The target is a cytoplasmic protein from Actinomycetes, or possibly one domain of it. Its site is a largely nonpolar surface of helices and adjoining loops, which a 93-residue minibinder contacts mainly through four strands. All structures and binding effects described here are computed, and none has been measured.

Target sequence: MQTFLPYPDFLASARSLDQRRLGKQRVEAIQVLRGLTRPGYGWRHHPAVKMWAGYEEALTRYGLDVCAVWCAQGRADTCAATLVADFATARGVSAVPIRTQAELADAGELPPWLGRDDLHLSHRSSLLRKDPDHYRPQFGDIPPDLDYVWPRSDRSGNSEAR

Starting binder: GVKFRILSARIQPLLGPLALAVLLIEVPQKVDKKVKKKIAKALRKKLKKLFSRVRPIKNADGSGAHFRKLPGDRYLVVIQVDDDEESRRRRAQ

Predicted complex (target, then binder):
């Protein structure tokens, strides 16, 4: 389980993904959001969930941007509606619309690890291993064997933060 | 007919003209598939009145709306919409 971010920009990251990764990322964004918002959800201790603790809106925007790129490529999607419904159930409908990444940046509501070179390089390295033909033209000659960097959130999780 | 009340309605932009209408409703009766279809039809008709710039489209699974049950007699209803400023300008000409 991962929120692939080869770049700090959510839309740029989504546009860089191959079709298999992009499609699956929609579902994994839902899983991360549920780990953040649903007490006892099976993934709540996963580092991919913990890194977004207290940044549920930013994670939801990430998922929506992934879904939007998927749809822009002419594909059907039900994950965006699920993301918005899960977020609105947790935060109330008054929290809609979920803000853009730029608006979240202006509000200080992006996680502090976003933009760390080591994190984004570790994601590019993993993607390069998964599909070299797709990613080598984009990423060039980077190490293909880096372990994921799992950053810490500076905020409390879903059950403490609600 | 089916009685329900719209408590809140919002637009979630996605990318370009694609957006989601997100409605909180109250339905003081049992809600089965037939009632959901009637509510979805009614809400889809009201969307232009609620949001002058939107046109409902079918969701990817062919449904008119997605329903999420909430505590009490409430539901979240999500409807895929087309919110295209240029399309509105063309219709006005």
């Amino acid at each position: 389980m991962q929120t692939f971010l080869p770049y700090p920009d959510f839309l740029a990251s989504a546009r860089s993904l191959d079709q298999r990764r992009l499609g699956k990322q929609r579902v994994e964004a839902i899983q991360v959001l549920r780990g953040l918002t649903r007490p006892g959800y099976g993934w709540r201790h996963h580092p991919a969930v913990k890194m977004w603790a207290g940044y549920e809106e930013a994670l939801t925007r990430y998922g929506l941007d992934v879904c939007a790129v998927w749809c822009a490529q002419g594909r059907a999607d039900t994950c965006a509606a699920t993301l918005v419904a899960d977020f609105a159930t947790a935060r109330g409908v008054s929290a809609v619309p979920i803000r853009t990444q730029a608006e979240l940046a202006d509000a200080g509501e992006l996680p502090p690890w976003l933009g760390r070179d080591d994190l984004h390089l570790s994601h590019r390295s993993s993607l390069l291993r998964k599909d070299p033909d797709h990613y080598r033209p984009q990423f060039g000659d980077i190490p293909p064997d880096l372990d994921y960097v799992w950053p810490r959130s500076d905020r409390s999780g879903n059950s403490e933060a609600r | 007919g089916v009685k329900f009340r719209i408590l809140s309605a919002r637009i979630q932009p996605l990318l370009g003209p694609l957006a989601l209408a997100v409605l909180l409703i109250e339905v003081p009766q049992k809600v089965d598939k037939k009632v959901k279809k009637k509510i979805a039809k009614a809400l889809r008709k009201k969307l232009k009145k609620l949001f002058s710039r939107v046109r409902p489209i079918k969701n990817a699974d062919g449904s008119g709306a997605h329903f999420r049950k909430l505590p009490g007699d409430r539901y979240l209803v999500v409807i895929q919409v087309d919110d295209d400023e240029e399309s509105r300008r063309r219709r006005a000409q």

## Design 1: L15I

L15I is predicted to bind about as tightly as the starting binder, which remains the incumbent. Binder Leu15, on strand 1, packs against target Ala68, and isoleucine keeps that contact, suggesting that either aliphatic shape fits. New packing of binder Arg10 on target Val93 and binder Leu14 on target Ala80 brings no evident benefit.

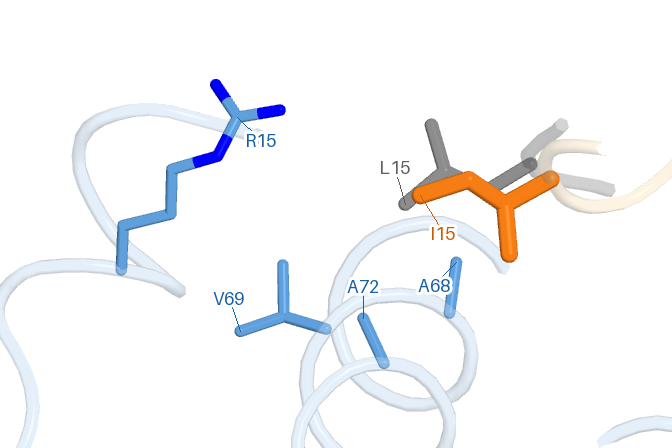
L15I is shown near target Arg15, Ala68, Val69 and Ala72, with the old side chain gray, the new one orange and target residues blue. The close-ups each come from a single predicted structure, whose polar contacts are dashed; the description keeps to bonds found in a majority of the models.

## Design 2: Q12F+L15Y+V22Y

Q12F+L15Y+V22Y is predicted to bind far more weakly and is discarded. In the incumbent, binder Gln12 packs against target Leu64, Pro97 and Ile98 and hydrogen-bonds to the Ile98 backbone. Binder Leu15 meets target Ala68, while Val22 on strand 2 meets target Val84 and Val96. The variant cannot be placed reliably on the target. The aromatic rings may crowd these contacts, and phenylalanine lacks glutamine's polar amide, but no single mutation can be blamed.

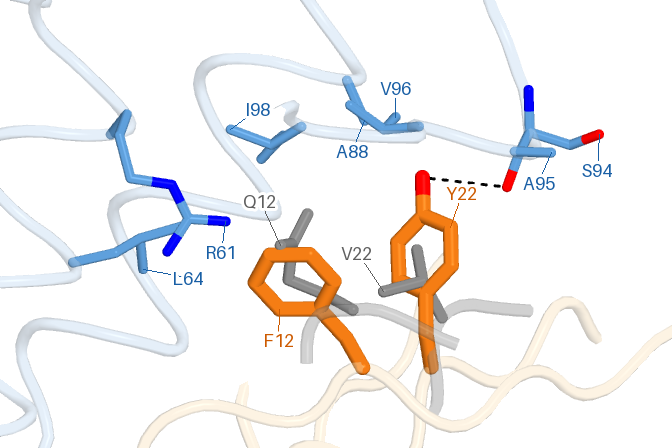
Q12F and V22Y are shown with target residues including Leu64, Val96 and Ile98.

## Design 3: V78R

With V78R, the binder is predicted to bind far more weakly, so the incumbent stands. Binder Val78, on strand 4, rests against target Ala81, whereas the arginine variant has no dependable binding pose. A long, charged side chain is probably hard to accommodate against this nonpolar helix face.

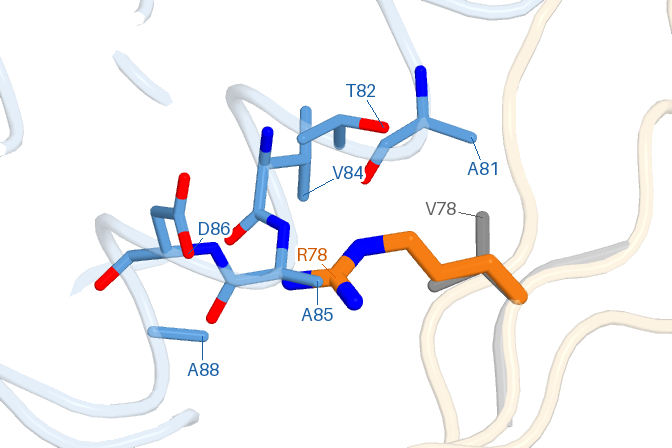
V78R is laid onto the earlier design's pose, near target Ala81, Val84, Ala85 and Asp86.

## Design 4: I11Y

I11Y leaves predicted binding essentially unchanged and is not kept. Binder Ile11, on strand 1, only grazes target Val96 and Pro97, as does tyrosine. The ring apparently finds little surface to cover.

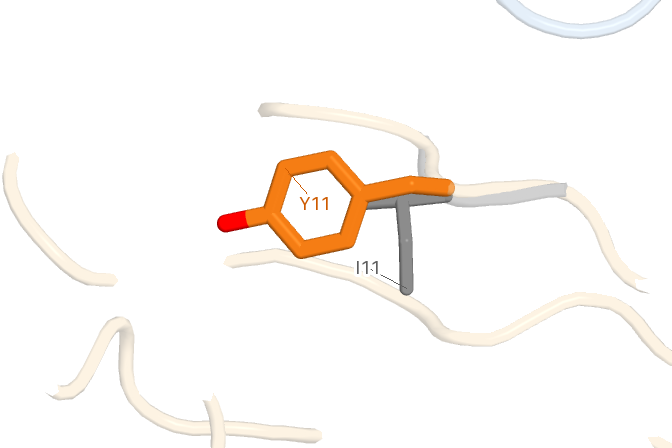
I11Y is shown with no target residue close enough to be drawn.

## Design 5: R10K+A60K+V78I

R10K+A60K+V78I is predicted to bind more tightly and becomes the incumbent. On binder strand 1, Arg10 hydrogen-bonds to the backbone of target Ser94 and Val96. Lysine bonds to the Val93 and Val96 backbone instead and still packs on Val96. In a binder loop, Lys60 loses the contacts that alanine made with target Ala76 and Asp77.

Binder Ile78 extends valine's packing from target Ala81 to Val84 and Ala85 as well. Its extra carbon plausibly covers more nonpolar surface, although this design cannot apportion credit among the mutations.

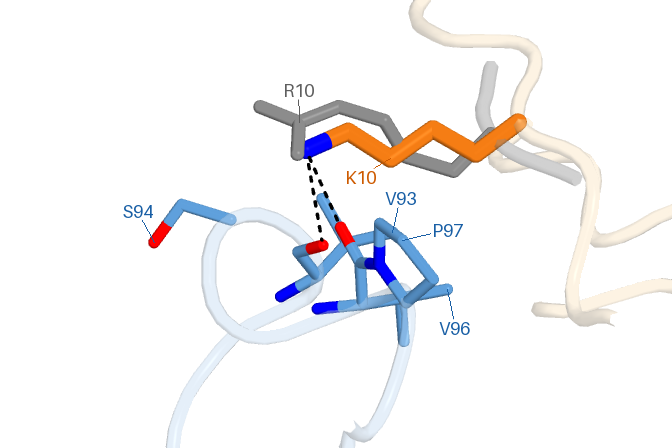
R10K is shown beside target Val93, Ser94, Val96 and Pro97.

## Design 6: L20A

The L20A variant is predicted to bind far more weakly than the incumbent and is dropped. Binder Leu20, on strand 2, packs against target Ala80 and Val84, while alanine makes no lasting contact. Binder Gln12, Leu15 and Leu18 also lose target Leu64, Leu11 and Cys71, respectively, although binder Leu76 gains target Ala85 and Ala88. Leu20 therefore appears to help seat the surrounding strands.

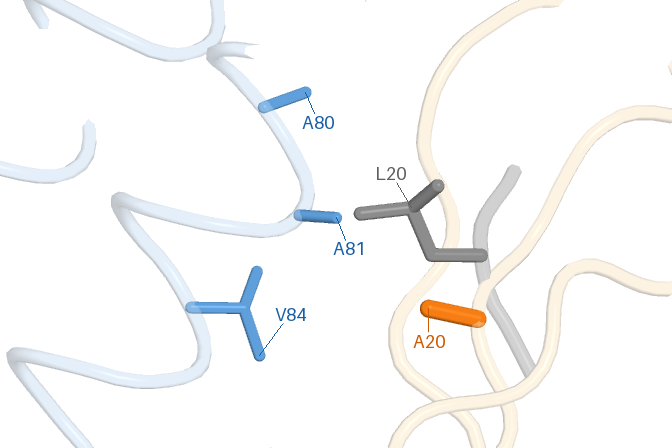
L20A is shown opposite target Ala80, Ala81 and Val84.

## Design 7: K60R

K60R makes no appreciable difference to predicted binding, and lysine stays. Neither side chain holds a contact with the target from this binder loop, which likely explains why exchanging one positive charge for another matters little.

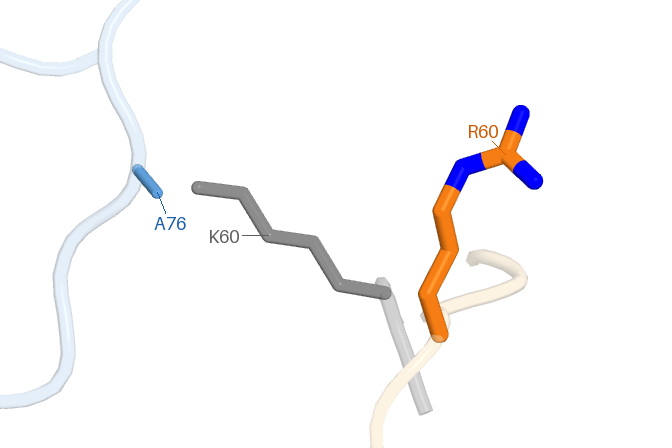
K60R is shown near target Ala76.

## Design 8: Q80A

Q80A is predicted to bind about as well as the incumbent and is not adopted. Binder Gln80, on strand 4, lightly brushes target Cys71 and Asp77, and alanine loses even that. These marginal contacts seem to contribute little.

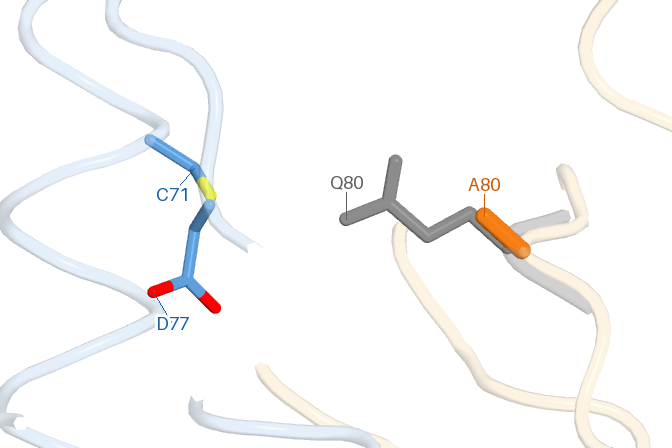
Q80A is shown near target Cys71 and Asp77.

## Design 9: L15F+L18P+L76N

L15F+L18P+L76N is predicted to bind far more weakly and is set aside. Binder Phe15 keeps leucine's contact with target Ala68 and trades Leu11 for Cys67, Cys71 and Ala80. On binder strand 2, Pro18 loses leucine's packing on target Cys71. On strand 4, Asn76 exchanges packing on target Val93 for contact with Ser94, including a hydrogen bond to its backbone.

The binder shifts, separating its Lys10 from target Val96 and its Gln12 from target Pro97. Proline may distort the strand and asparagine gives up nonpolar surface, but the individual effects are unresolved.

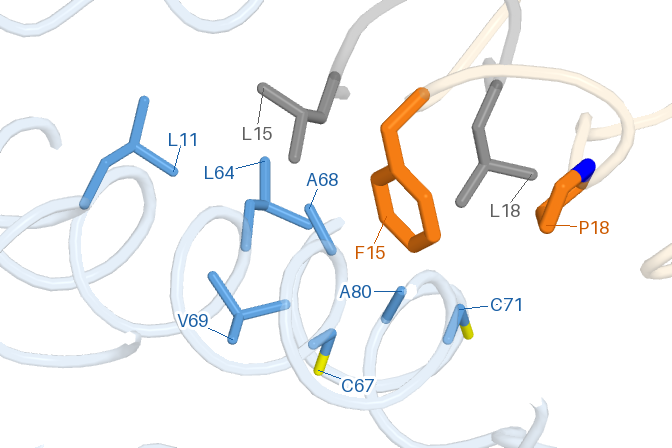
L15F and L18P are shown with target residues including Leu11, Cys67, Ala68 and Cys71.

## Design 10: R68H

R68H is predicted to bind more weakly, so arginine is retained. Binder Arg68, on strand 3, packs on target Ala85 and forms a salt bridge with Asp86, despite the nearby positive charges of target Arg34 and Arg38. The shorter, mostly neutral histidine keeps Ala85 and hydrogen-bonds to target Thr89 but loses the salt bridge. That ion pair appears to be worth more than the new bond and any relief from repulsion.

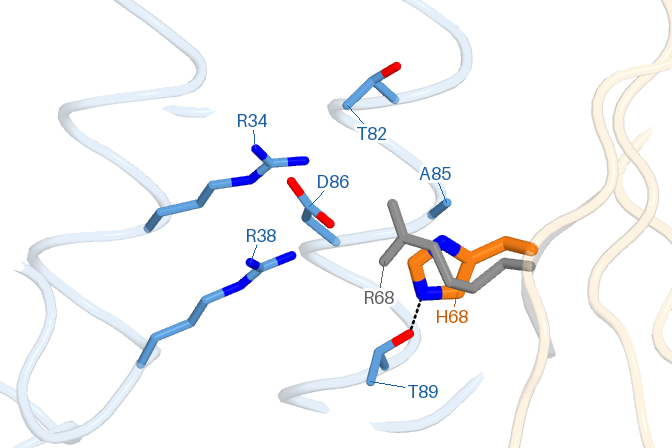
R68H is shown among target Arg34, Arg38, Ala85, Asp86 and Thr89.

## Design 11: R44I

Carrying R44I, the binder is predicted to bind more tightly, and this design becomes the incumbent. Position 44 lies in the binder's first helix, where neither arginine nor isoleucine makes sustained contact with the target. The contacts do not explain the gain, though an indirect effect on the binder's fold is possible.

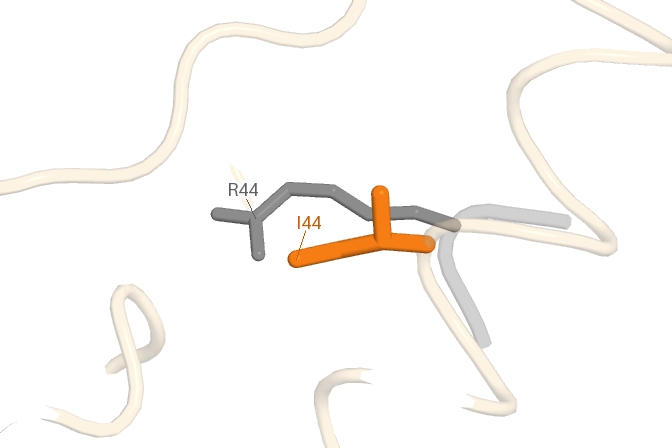
R44I is shown with no target residue near enough to be drawn.

## Design 12: L20V

L20V is predicted to bind far more weakly, and the incumbent is unchanged. Valine touches target Ala81 in place of the Ala80 and Val84 reached by binder Leu20. Binder Ser8 and Val22 gain target Val93, and binder Gln12 gains target Val84. However, binder Lys10 and Pro13 lose their hydrogen bonds to target Val96 and Arg61, and binder Leu15 leaves target Leu11. Together with L20A, this suggests that the position needs leucine's reach as well as its nonpolar character.

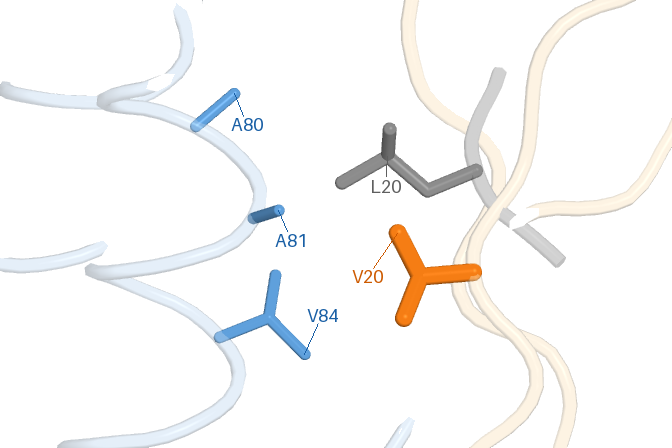
L20V is shown facing target Ala80, Ala81 and Val84.

## Design 13: K10R

The reversion K10R is predicted to bind more weakly and is not carried forward. In the incumbent, binder Lys10 packs on target Val96 and hydrogen-bonds to its backbone. Arginine keeps both interactions, adds packing on target Val93 and Ser94, and bonds to the Ser94 backbone. These richer contacts do not account for the loss, but the comparison isolates a preference for lysine in this background.

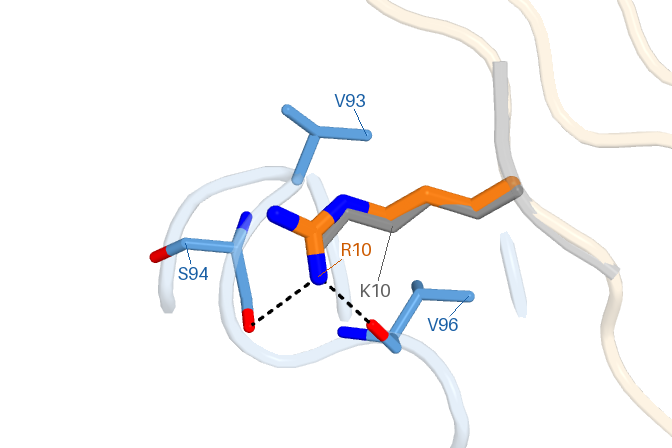
K10R is shown beside target Val93, Ser94 and Val96.

## Design 14: L70A

Shortened by L70A, the binder is predicted to bind more weakly, so leucine stays. Binder Leu70, on strand 3, packs against target Thr89, and alanine loses that contact. A methyl group is probably too short to cover the threonine's nonpolar surface.

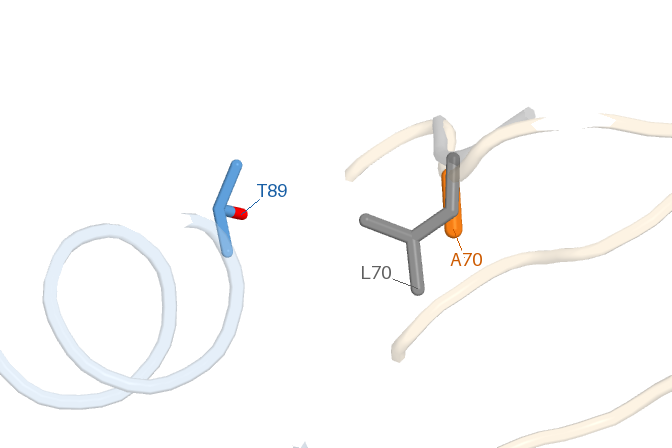
L70A is shown next to target Thr89.

## Design 15: P13K+L14I+I78R

P13K+L14I+I78R is predicted to bind far more weakly and is discarded. On the incumbent's strand 1, the Pro13 backbone hydrogen-bonds to target Arg61, and Leu14 packs on target Leu64. Binder Ile78 covers target Ala81, Val84 and Ala85. The variant yields no reliable pose. Arginine at 78 is a likely contributor, since V78R alone had a similar effect, but the other mutations may also matter.

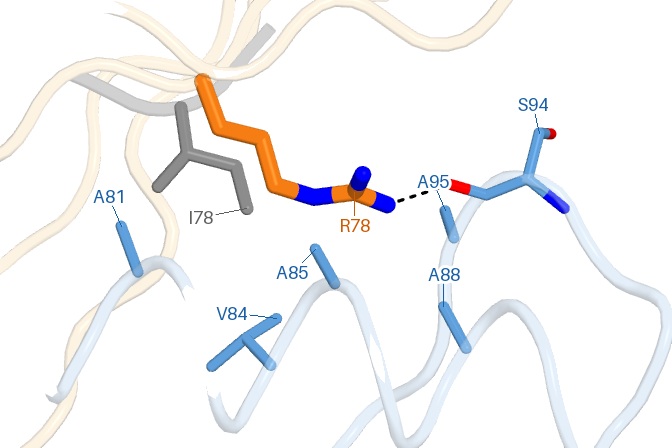
I78R is shown with target residues including Ala81, Val84, Ala85 and Ala88.

## What the predictions favor

The best design overall is design 11, which carries R10K+R44I+A60K+V78I. It has a confidently modelled interface and is predicted to bind more tightly than the starting binder.

Final binder: GVKFRILSAKIQPLLGPLALAVLLIEVPQKVDKKVKKKIAKALIKKLKKLFSRVRPIKNKDGSGAHFRKLPGDRYLVIIQVDDDEESRRRRAQ

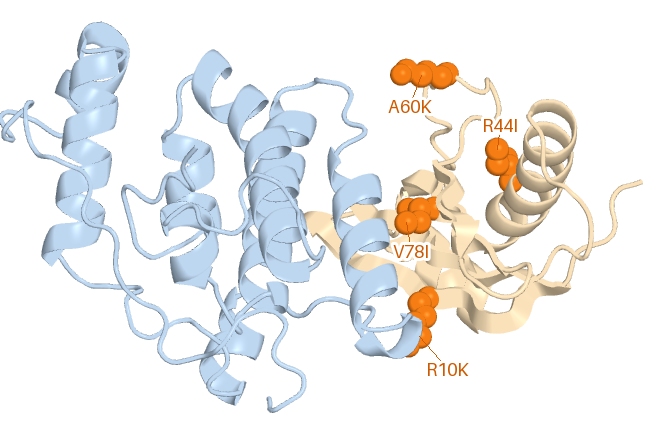
The final complex is shown with the target pale blue, the binder pale orange and the side chains that differ from the start as orange spheres.

The predictions favor well-fitted aliphatic side chains against the target's helices: leucine at binder position 20 for target Ala80 and Val84, isoleucine or valine at 78 for Ala81 and its neighbors, leucine at 70 for Thr89, and leucine or isoleucine at 15 for Ala68. Among polar contacts, they favor binder Lys10 against the target Val96 backbone and binder Arg68 paired with target Asp86. Binder Gln12, Pro13, Leu14, Leu18, Val22 and Leu76 also line the interface, but were changed only in combinations, so their individual requirements are uncertain.

Binder positions 11, 60 and 80 tolerate the single substitutions tried, and isoleucine is favored at 44 without touching the target. The predictions argue against shortening Leu20 or Leu70, placing arginine at 78, giving up the Asp86 salt bridge, or introducing aromatic rings at 12, 15 and 22 together.